Q: The target is a NIF system FeS cluster assembly NifU N-terminal domain-containing protein, possibly just one domain of it: MGEYTDKAKDHFMNPRNVGKVDDPDGMADVSSMACGDALKLTFRVDEHERIIDAKCEVAGCVSSIASASALTEIIKGLTIEEAMNITDRHIADYLGGLPPGKTHASAMSQEALEKAIEWYKKAFSL

The starting binder is a nanobody: QVQLVESGGGLVQPGGSLRLSCAASGFTFSDSYMTWVRQAPGKGPEWIAVISLDRTRLRTDSTKGRFTISRDNAKNTLYLQMTSLKPEDTALYYCAKLNFDDPSLIYRGPGTQVTVSS

Here is the predicted structure of the unmutated complex.
């Protein structure tokens, strides 16, 4: 825990937006063999394709829980177009960085976002 | 397995109305996202609207304000209410269930023909 930033510790201890969004517009289920982690991301958009709610269910290590929490905070209020530009680096930087060897956690969160946006486009986008 | 059977099509005058029905079985209807698609002769499929669990999204502008998708979960039935019908609405109409793994893939019925003609 000493190797994590204060922000990363906070997001691990008090994870934001835990759960599932009801009747979601986008969804993804990803896992990683590195920590045995699993992440389920759901979100809803408004009529302007702005993400108005986003939630994660996470089973995993400190970095995975903190990264998923950060992801949901970063994307709320973004349009789908804006959210498509969020990288694993943006997620890690939001937390003030992740310890060496833990950077796969932000990559897993970015993968979930990418897959959930693709799901949305296939189901609902004109 | 997934079974979808459309009904309610037929010949109708321009300006008329029809309600299409889609009887669903072989899956949990209330947990499924559903759509109506039409295909006119010589044209590709046109996705009309998607209904999630309790919300709808238009997928085409050409039917805006004239067509309404709805569902009755107690009857396992999807509906398409069509009003102000035009000759260009002539097509084979089919309902479909979205695949949750890849929602660009669909499980569809055989369809019901709608012909709008004088």
């Amino acid at each position: 825990m000493g190797e994590y930033t204060d922000k990363a510790k906070d997001h691990f201890m008090n994870p934001r937006n835990v759960g599932k969004v009801d009747d979601p517009d986008g969804m993804a289920d990803v896992s990683s063999m590195a920590c045995g982690d699993a992440l389920k991301l759901t979100f809803r958009v408004d009529e302007h394709e702005r993400i108005i709610d986003a939630k994660c269910e996470v089973a995993g290590c400190v970095s995975s829980i903190a990264s998923a929490s950060a992801l949901t905070e970063i994307i709320k209020g973004l349009t789908i177009e804006e959210a498509m530009n969020i990288t694993d680096r943006h997620i890690a930087d939001y937390l003030g960085g992740l310890p060496p060897g833990k950077t796969h956690a932000s990559a897993m969160s970015q993968e979930a976002l990418e897959k959930a946006i693709e799901w949305y486009k296939k189901a609902f986008s004109l | 397995q997934v079974q979808l059977v459309e009904s309610g099509g037929g010949l109708v005058q321009p300006g008329g109305s029809l309600r299409l029905s889609c009887a669903a079985s072989g899956f949990t209807f209330s947990d499924s996202y559903m759509t109506w698609v039409r295909q006119a002769p010589g044209k590709g499929p046109e996705w009309i609207a998607v209904i999630s669990l309790d919300r709808t999204r238009l997928r085409t502008d050409s039917t805006k304000g004239r067509f309404t998708i709805s569902r009755d979960n107690a009857k396992n039935t999807l509906y398409l209410q069509m009003t102000s019908l035009k000759p260009e609405d002539t097509a084979l109409y089919y309902c479909a269930k979205l695949n949750f793994d890849d929602p660009s893939l669909i499980y569809r019925g055989p369809g019901t023909q709608v012909t709008v003609s004088s």

How does it sit?

A: All structures and binding effects here are computed predictions, not laboratory measurements. Numbering runs sequentially along each chain.

The binder's CDR2, including S52, R55 and R57, meets an acidic patch at target D23 and D25. CDR3 lies against the target helix carrying W119, K122 and A123. Binder Y33, V50, R57 and R59 surround target F124.

Q: Should I expect D54K to leave binding intact, or change it?

A: Change it for the better, by prediction. Binder D54, in CDR2, puts a negative charge beside target D23. Lysine keeps the backbone hydrogen bond to D23, rests against it and adds a salt bridge to target D22, so charge complementarity probably helps. Binder R57 and R59 also gain hydrogen bonds to the target backbone. This variant becomes the incumbent, the design to beat.

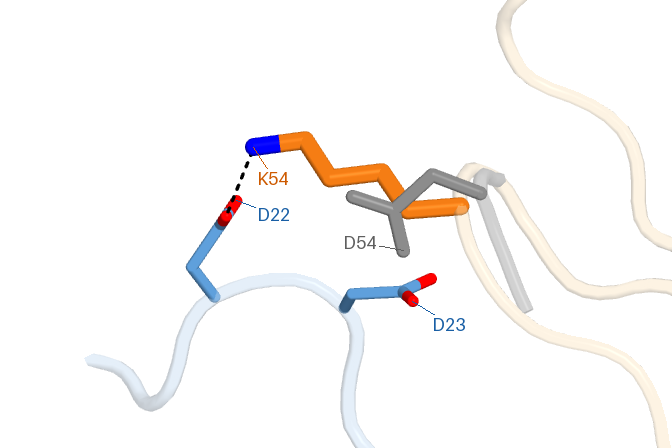
D54K beside target D22 and D23, with the old side chain gray, the new one orange and target residues blue. The close-ups each come from a single predicted structure, whose polar contacts are dashed; the text counts only contacts that most of the models share.

Q: Does Y33F retain, exceed or fall short of the incumbent's binding?

A: It is predicted to fall short. In CDR1, either ring contacts target W119 and F124, but phenylalanine lacks the hydroxyl that bonds to the backbone of target P24. That bond likely matters, and Y33 stays.

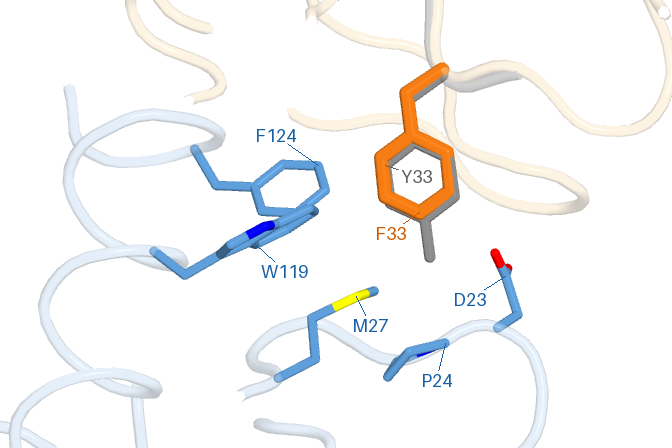
Y33F with target P24, W119 and F124.

Q: Should I prioritize R57E, R59H and F100M together?

A: No, predicted binding falls sharply. In the incumbent, R57 pairs with target D25, R59 bonds to the backbone of target K122, A123 and S125, and F100 leans on target W119. The variant cannot be placed reliably. Glutamate near D25 could be repelled, but this step doesn't separate the edits.

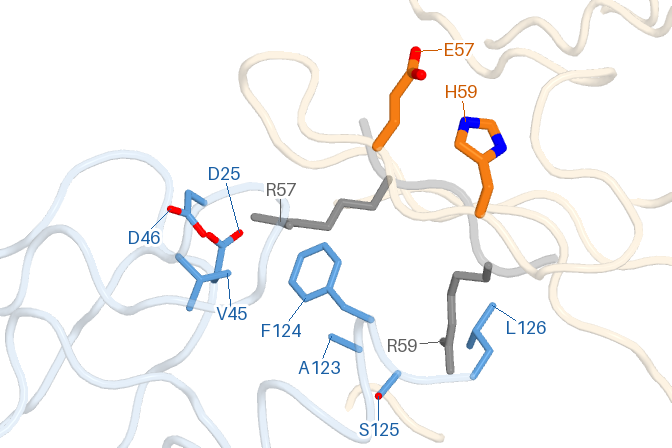
R57E and R59H with target D25, V45 and A123 through L126.

Q: If we swap in L53D, does the binder hold on any differently?

A: Yes, its modelled hold is far weaker. Binder L53 rests against target D23 and bonds to it through the backbone. No trustworthy pose emerges with aspartate, plausibly because it replaces a nonpolar contact with a negative charge beside an acid.

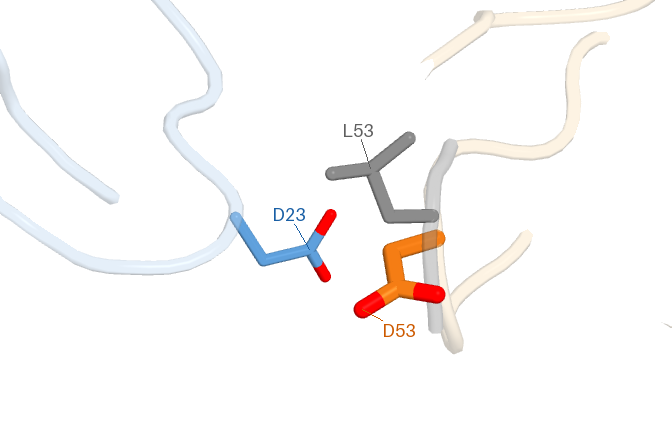
L53D beside target D23.

Q: Real talk, is combining Y33H, S52Y and L58F bad news?

A: Yes, predicted binding suffers badly. Binder Y33 contacts target P24, W119 and F124, while S52 bonds to target D23 and L58 only grazes target L126. The new arrangement is uncertain. Crowding by tyrosine or poorer packing by histidine could contribute, though neither is isolated.

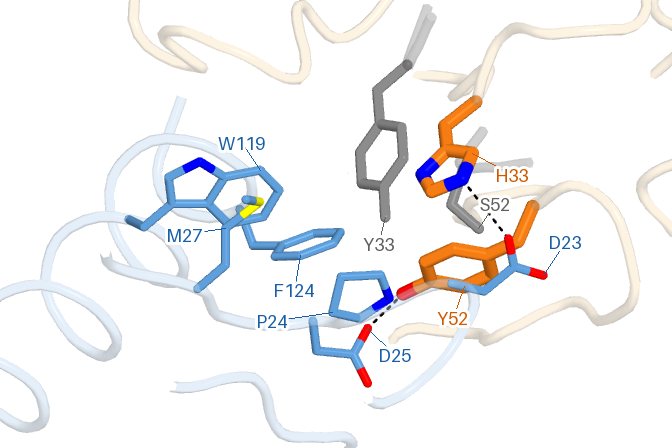
Y33H and S52Y with target D23, P24, W119 and F124.

Q: Would K54E, L58D and F100S leave binding intact, or change it?

A: They improve predicted binding, and all three enter the incumbent. The contacts don't explain why. Binder E54 gives up the salt bridge to target D22 and sits near the like charge of D23. S100 keeps its backbone bond to target W119 but loses the ring's packing, and D58 only brushes target F124 and L126. No single edit can take the credit.

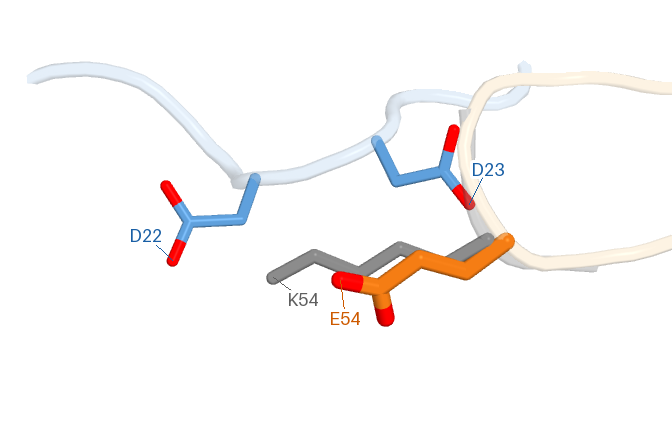
K54E beside target D22 and D23.

Q: Does T56P match, beat or trail the incumbent?

A: It beats it in predicted binding and is carried forward. Neither residue at this CDR2 position touches the target consistently, though binder R59 gains packing against target S125. Proline restricts the backbone, so it may steady a useful loop shape.

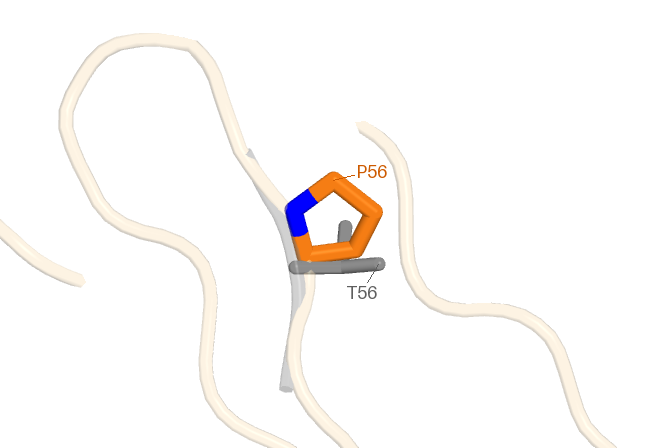
T56P, with no target residue close enough to be drawn.

Q: Is a variant with E54K, D58Y and L98I worth prioritizing?

A: No, expected binding falls. Binder K54 regains the salt bridge to target D22, but Y58 makes no lasting contact, and I98 in CDR3 loses leucine's contact with target A123. Binder L53 and R59 also lose packing. Those losses may outweigh the bridge, though the blame can't be assigned.

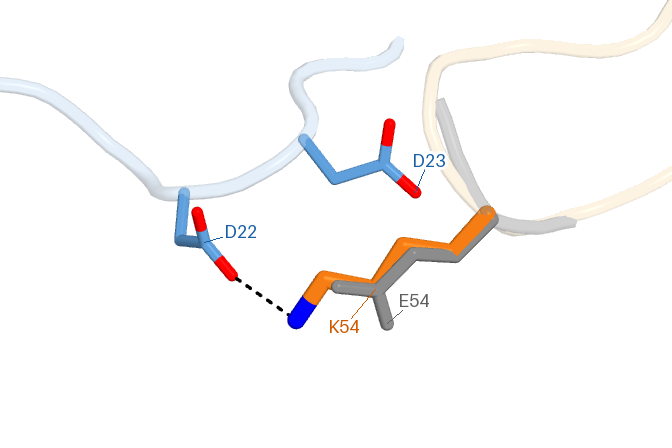
E54K beside target D22 and D23.

Q: With S52Y, R57K and I106R swapped in, does the hold change?

A: Yes, it is predicted to weaken greatly. Binder S52 and R57 engage target D23 and D25 respectively, and both touch target F124, while I106 in CDR3 has no stable contact. The variant has no dependable pose. S52Y appears in a second large loss, which suggests crowding, but again it has company.

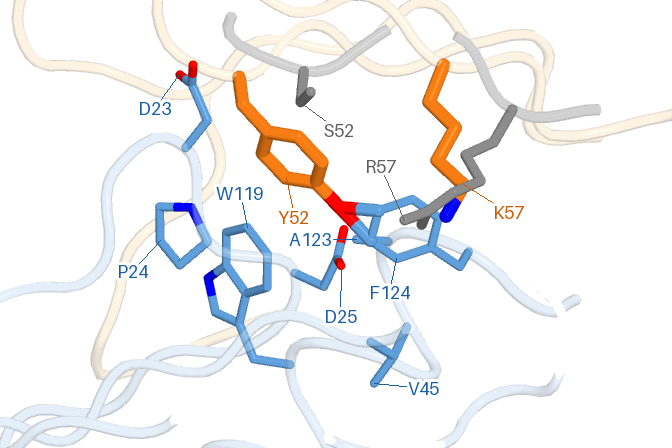
S52Y and R57K with target D23, D25 and F124.

Q: Frankly, are L98F, S100K and D102L bad news for binding?

A: Yes, the computed loss is large. Within CDR3, F98 still touches target A123, and K100 keeps the backbone bond to target W119. L102, however, cannot form aspartate's salt bridge to target K122. Removing that acid while adding a positive charge may suit this helix poorly, although the effects are entangled.

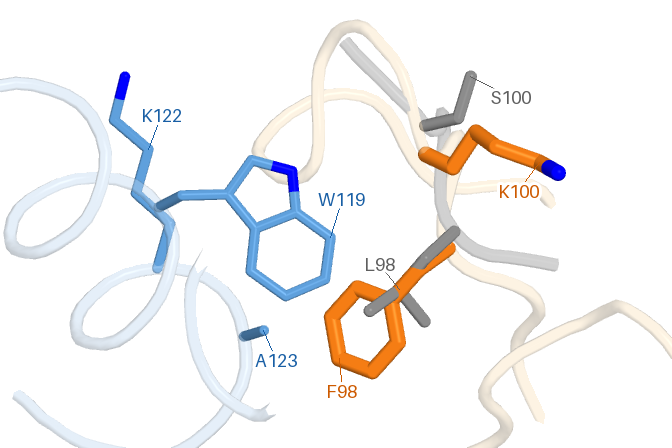
L98F and S100K with target W119, K122 and A123.

Q: Should I expect binding to stay intact with S52G, E54K and P56T?

A: No, expect it to be much worse. Binder G52 loses serine's hydrogen bond to target D23 and its contact with target F124. K54 makes no salt bridge here, and binder R55 trades its bridge to D23 for other contacts. T56, still without steady contact, undoes a favorable edit. Several causes may add up.

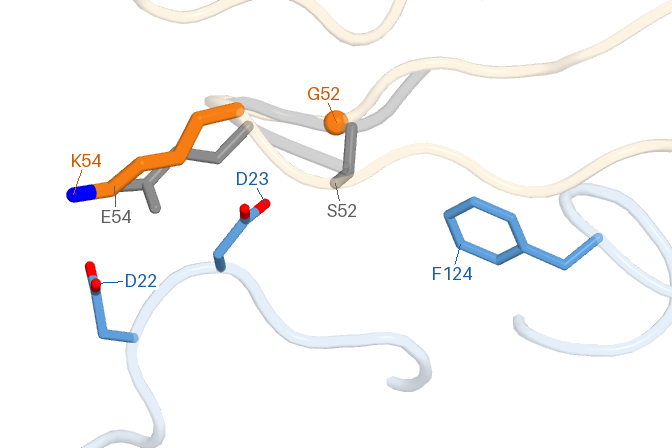
S52G and E54K with target D22, D23 and F124.

Q: Does R55K retain the incumbent's binding, exceed it or fall short?

A: It falls short in the prediction. Binder R55 bridges both target D23 and D25, bonds to D23's backbone and lies against target R44. Lysine keeps just the D25 bridge and remains near R44's positive charge. Arginine's broad, flat tip seems better able to serve several partners.

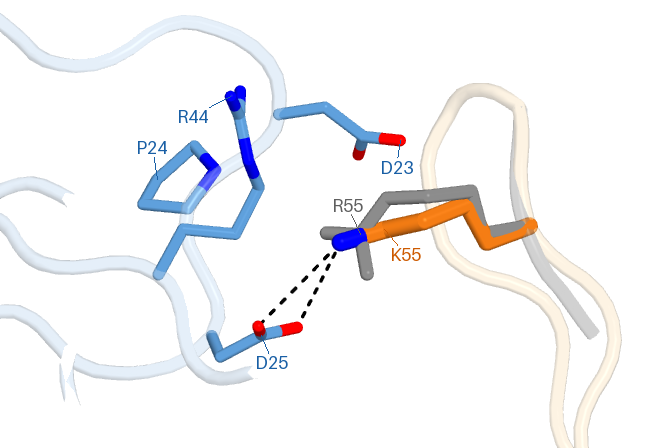
R55K with target D23, P24, D25 and R44.

Q: Should R59Y be high on my list to make?

A: No, modelled binding drops steeply. Binder R59 bonds to the backbone of target K122, A123 and S125, around the helix end, where exposed carbonyls typically welcome a positive hydrogen-bond donor. Tyrosine merely skims target L126. A new contact between binder W47 and L126 apparently cannot compensate.

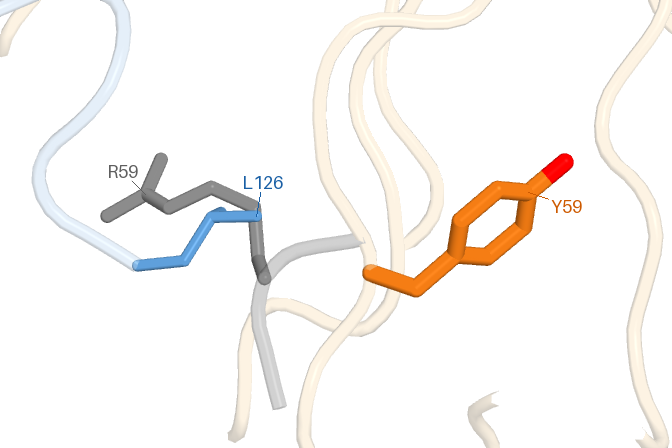
R59Y near target L126, with the old binder laid onto the new pose.

Q: If we swap in S52H, is the grip any different?

A: Yes, the predicted grip is far poorer. Histidine still bonds to target D23, but serine's contact with target F124 goes, and binder L53 and E54 lose their backbone bonds to D23. The larger side chain probably pushes the loop out of position.

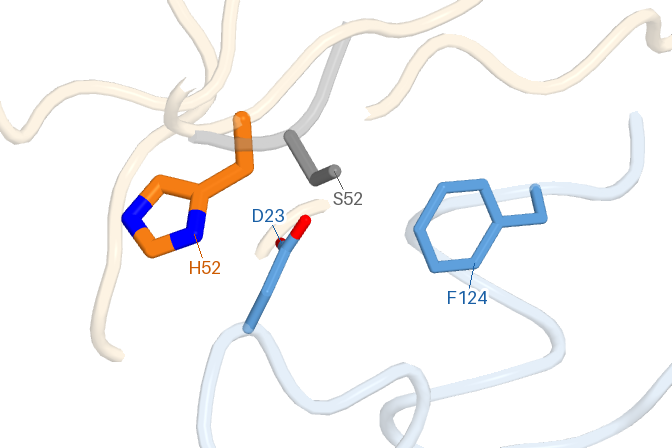
S52H with target D23 and F124.

Q: Plainly, is V50M bad news?

A: Yes, predicted binding suffers heavily. At this CDR2 position, methionine touches target F124 as valine does. However, binder S52 loses its contact with F124, and R59 its packing against target A123 and S125. The longer chain may disturb a close fit.

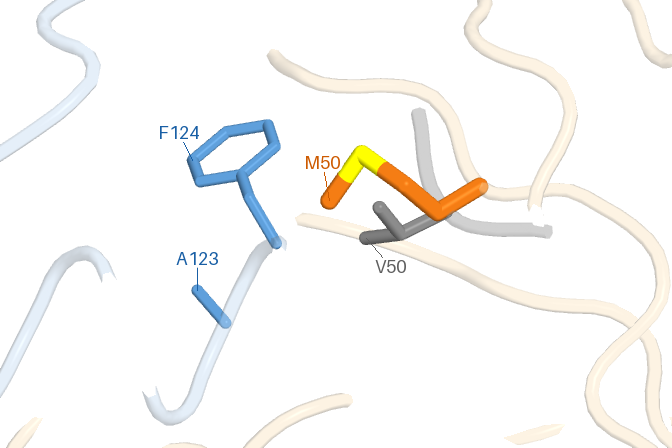
V50M with target A123 and F124.

Q: Which design comes out best overall?

A: The incumbent from the T56P step, which differs from the start by D54E, T56P, L58D and F100S. Its predicted binding is far better than the start's, and its interface is modelled with confidence.

Its sequence is: QVQLVESGGGLVQPGGSLRLSCAASGFTFSDSYMTWVRQAPGKGPEWIAVISLERPRDRTDSTKGRFTISRDNAKNTLYLQMTSLKPEDTALYYCAKLNSDDPSLIYRGPGTQVTVSS

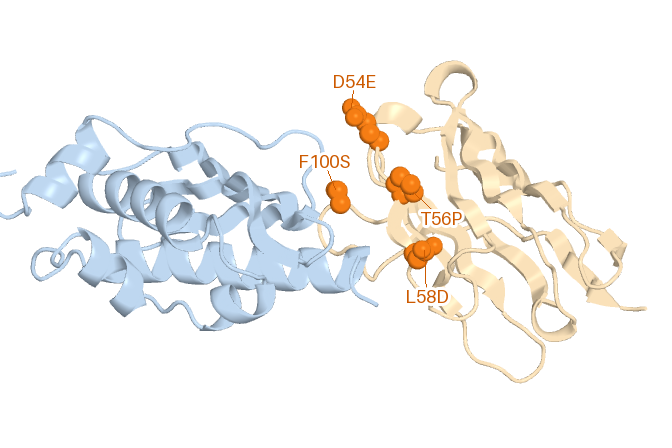
The final complex, with the target pale blue, the binder pale orange and side chains that differ from the start as orange spheres.

Q: What does this target want from a binder?

A: The predictions favor arginines at binder positions 55 and 57 for the acidic patch and at 59 for the helix end, although 57 is never varied alone. They favor Y33 with its hydroxyl, compact V50 against target F124, and small, polar S52 beside target D23. In CDR3, L98 against target A123 and D102 paired with target K122 look worth keeping, on evidence from combined edits.

Proline is favored at binder position 56, apparently indirectly. At 54, lysine beats aspartate, yet glutamate does well alongside D58 and S100, so charge alone is an incomplete guide. The predictions argue against an acid at 53, extra bulk at 50 or 52, and replacements that strip hydrogen bonds from binder Y33, R55 or R59.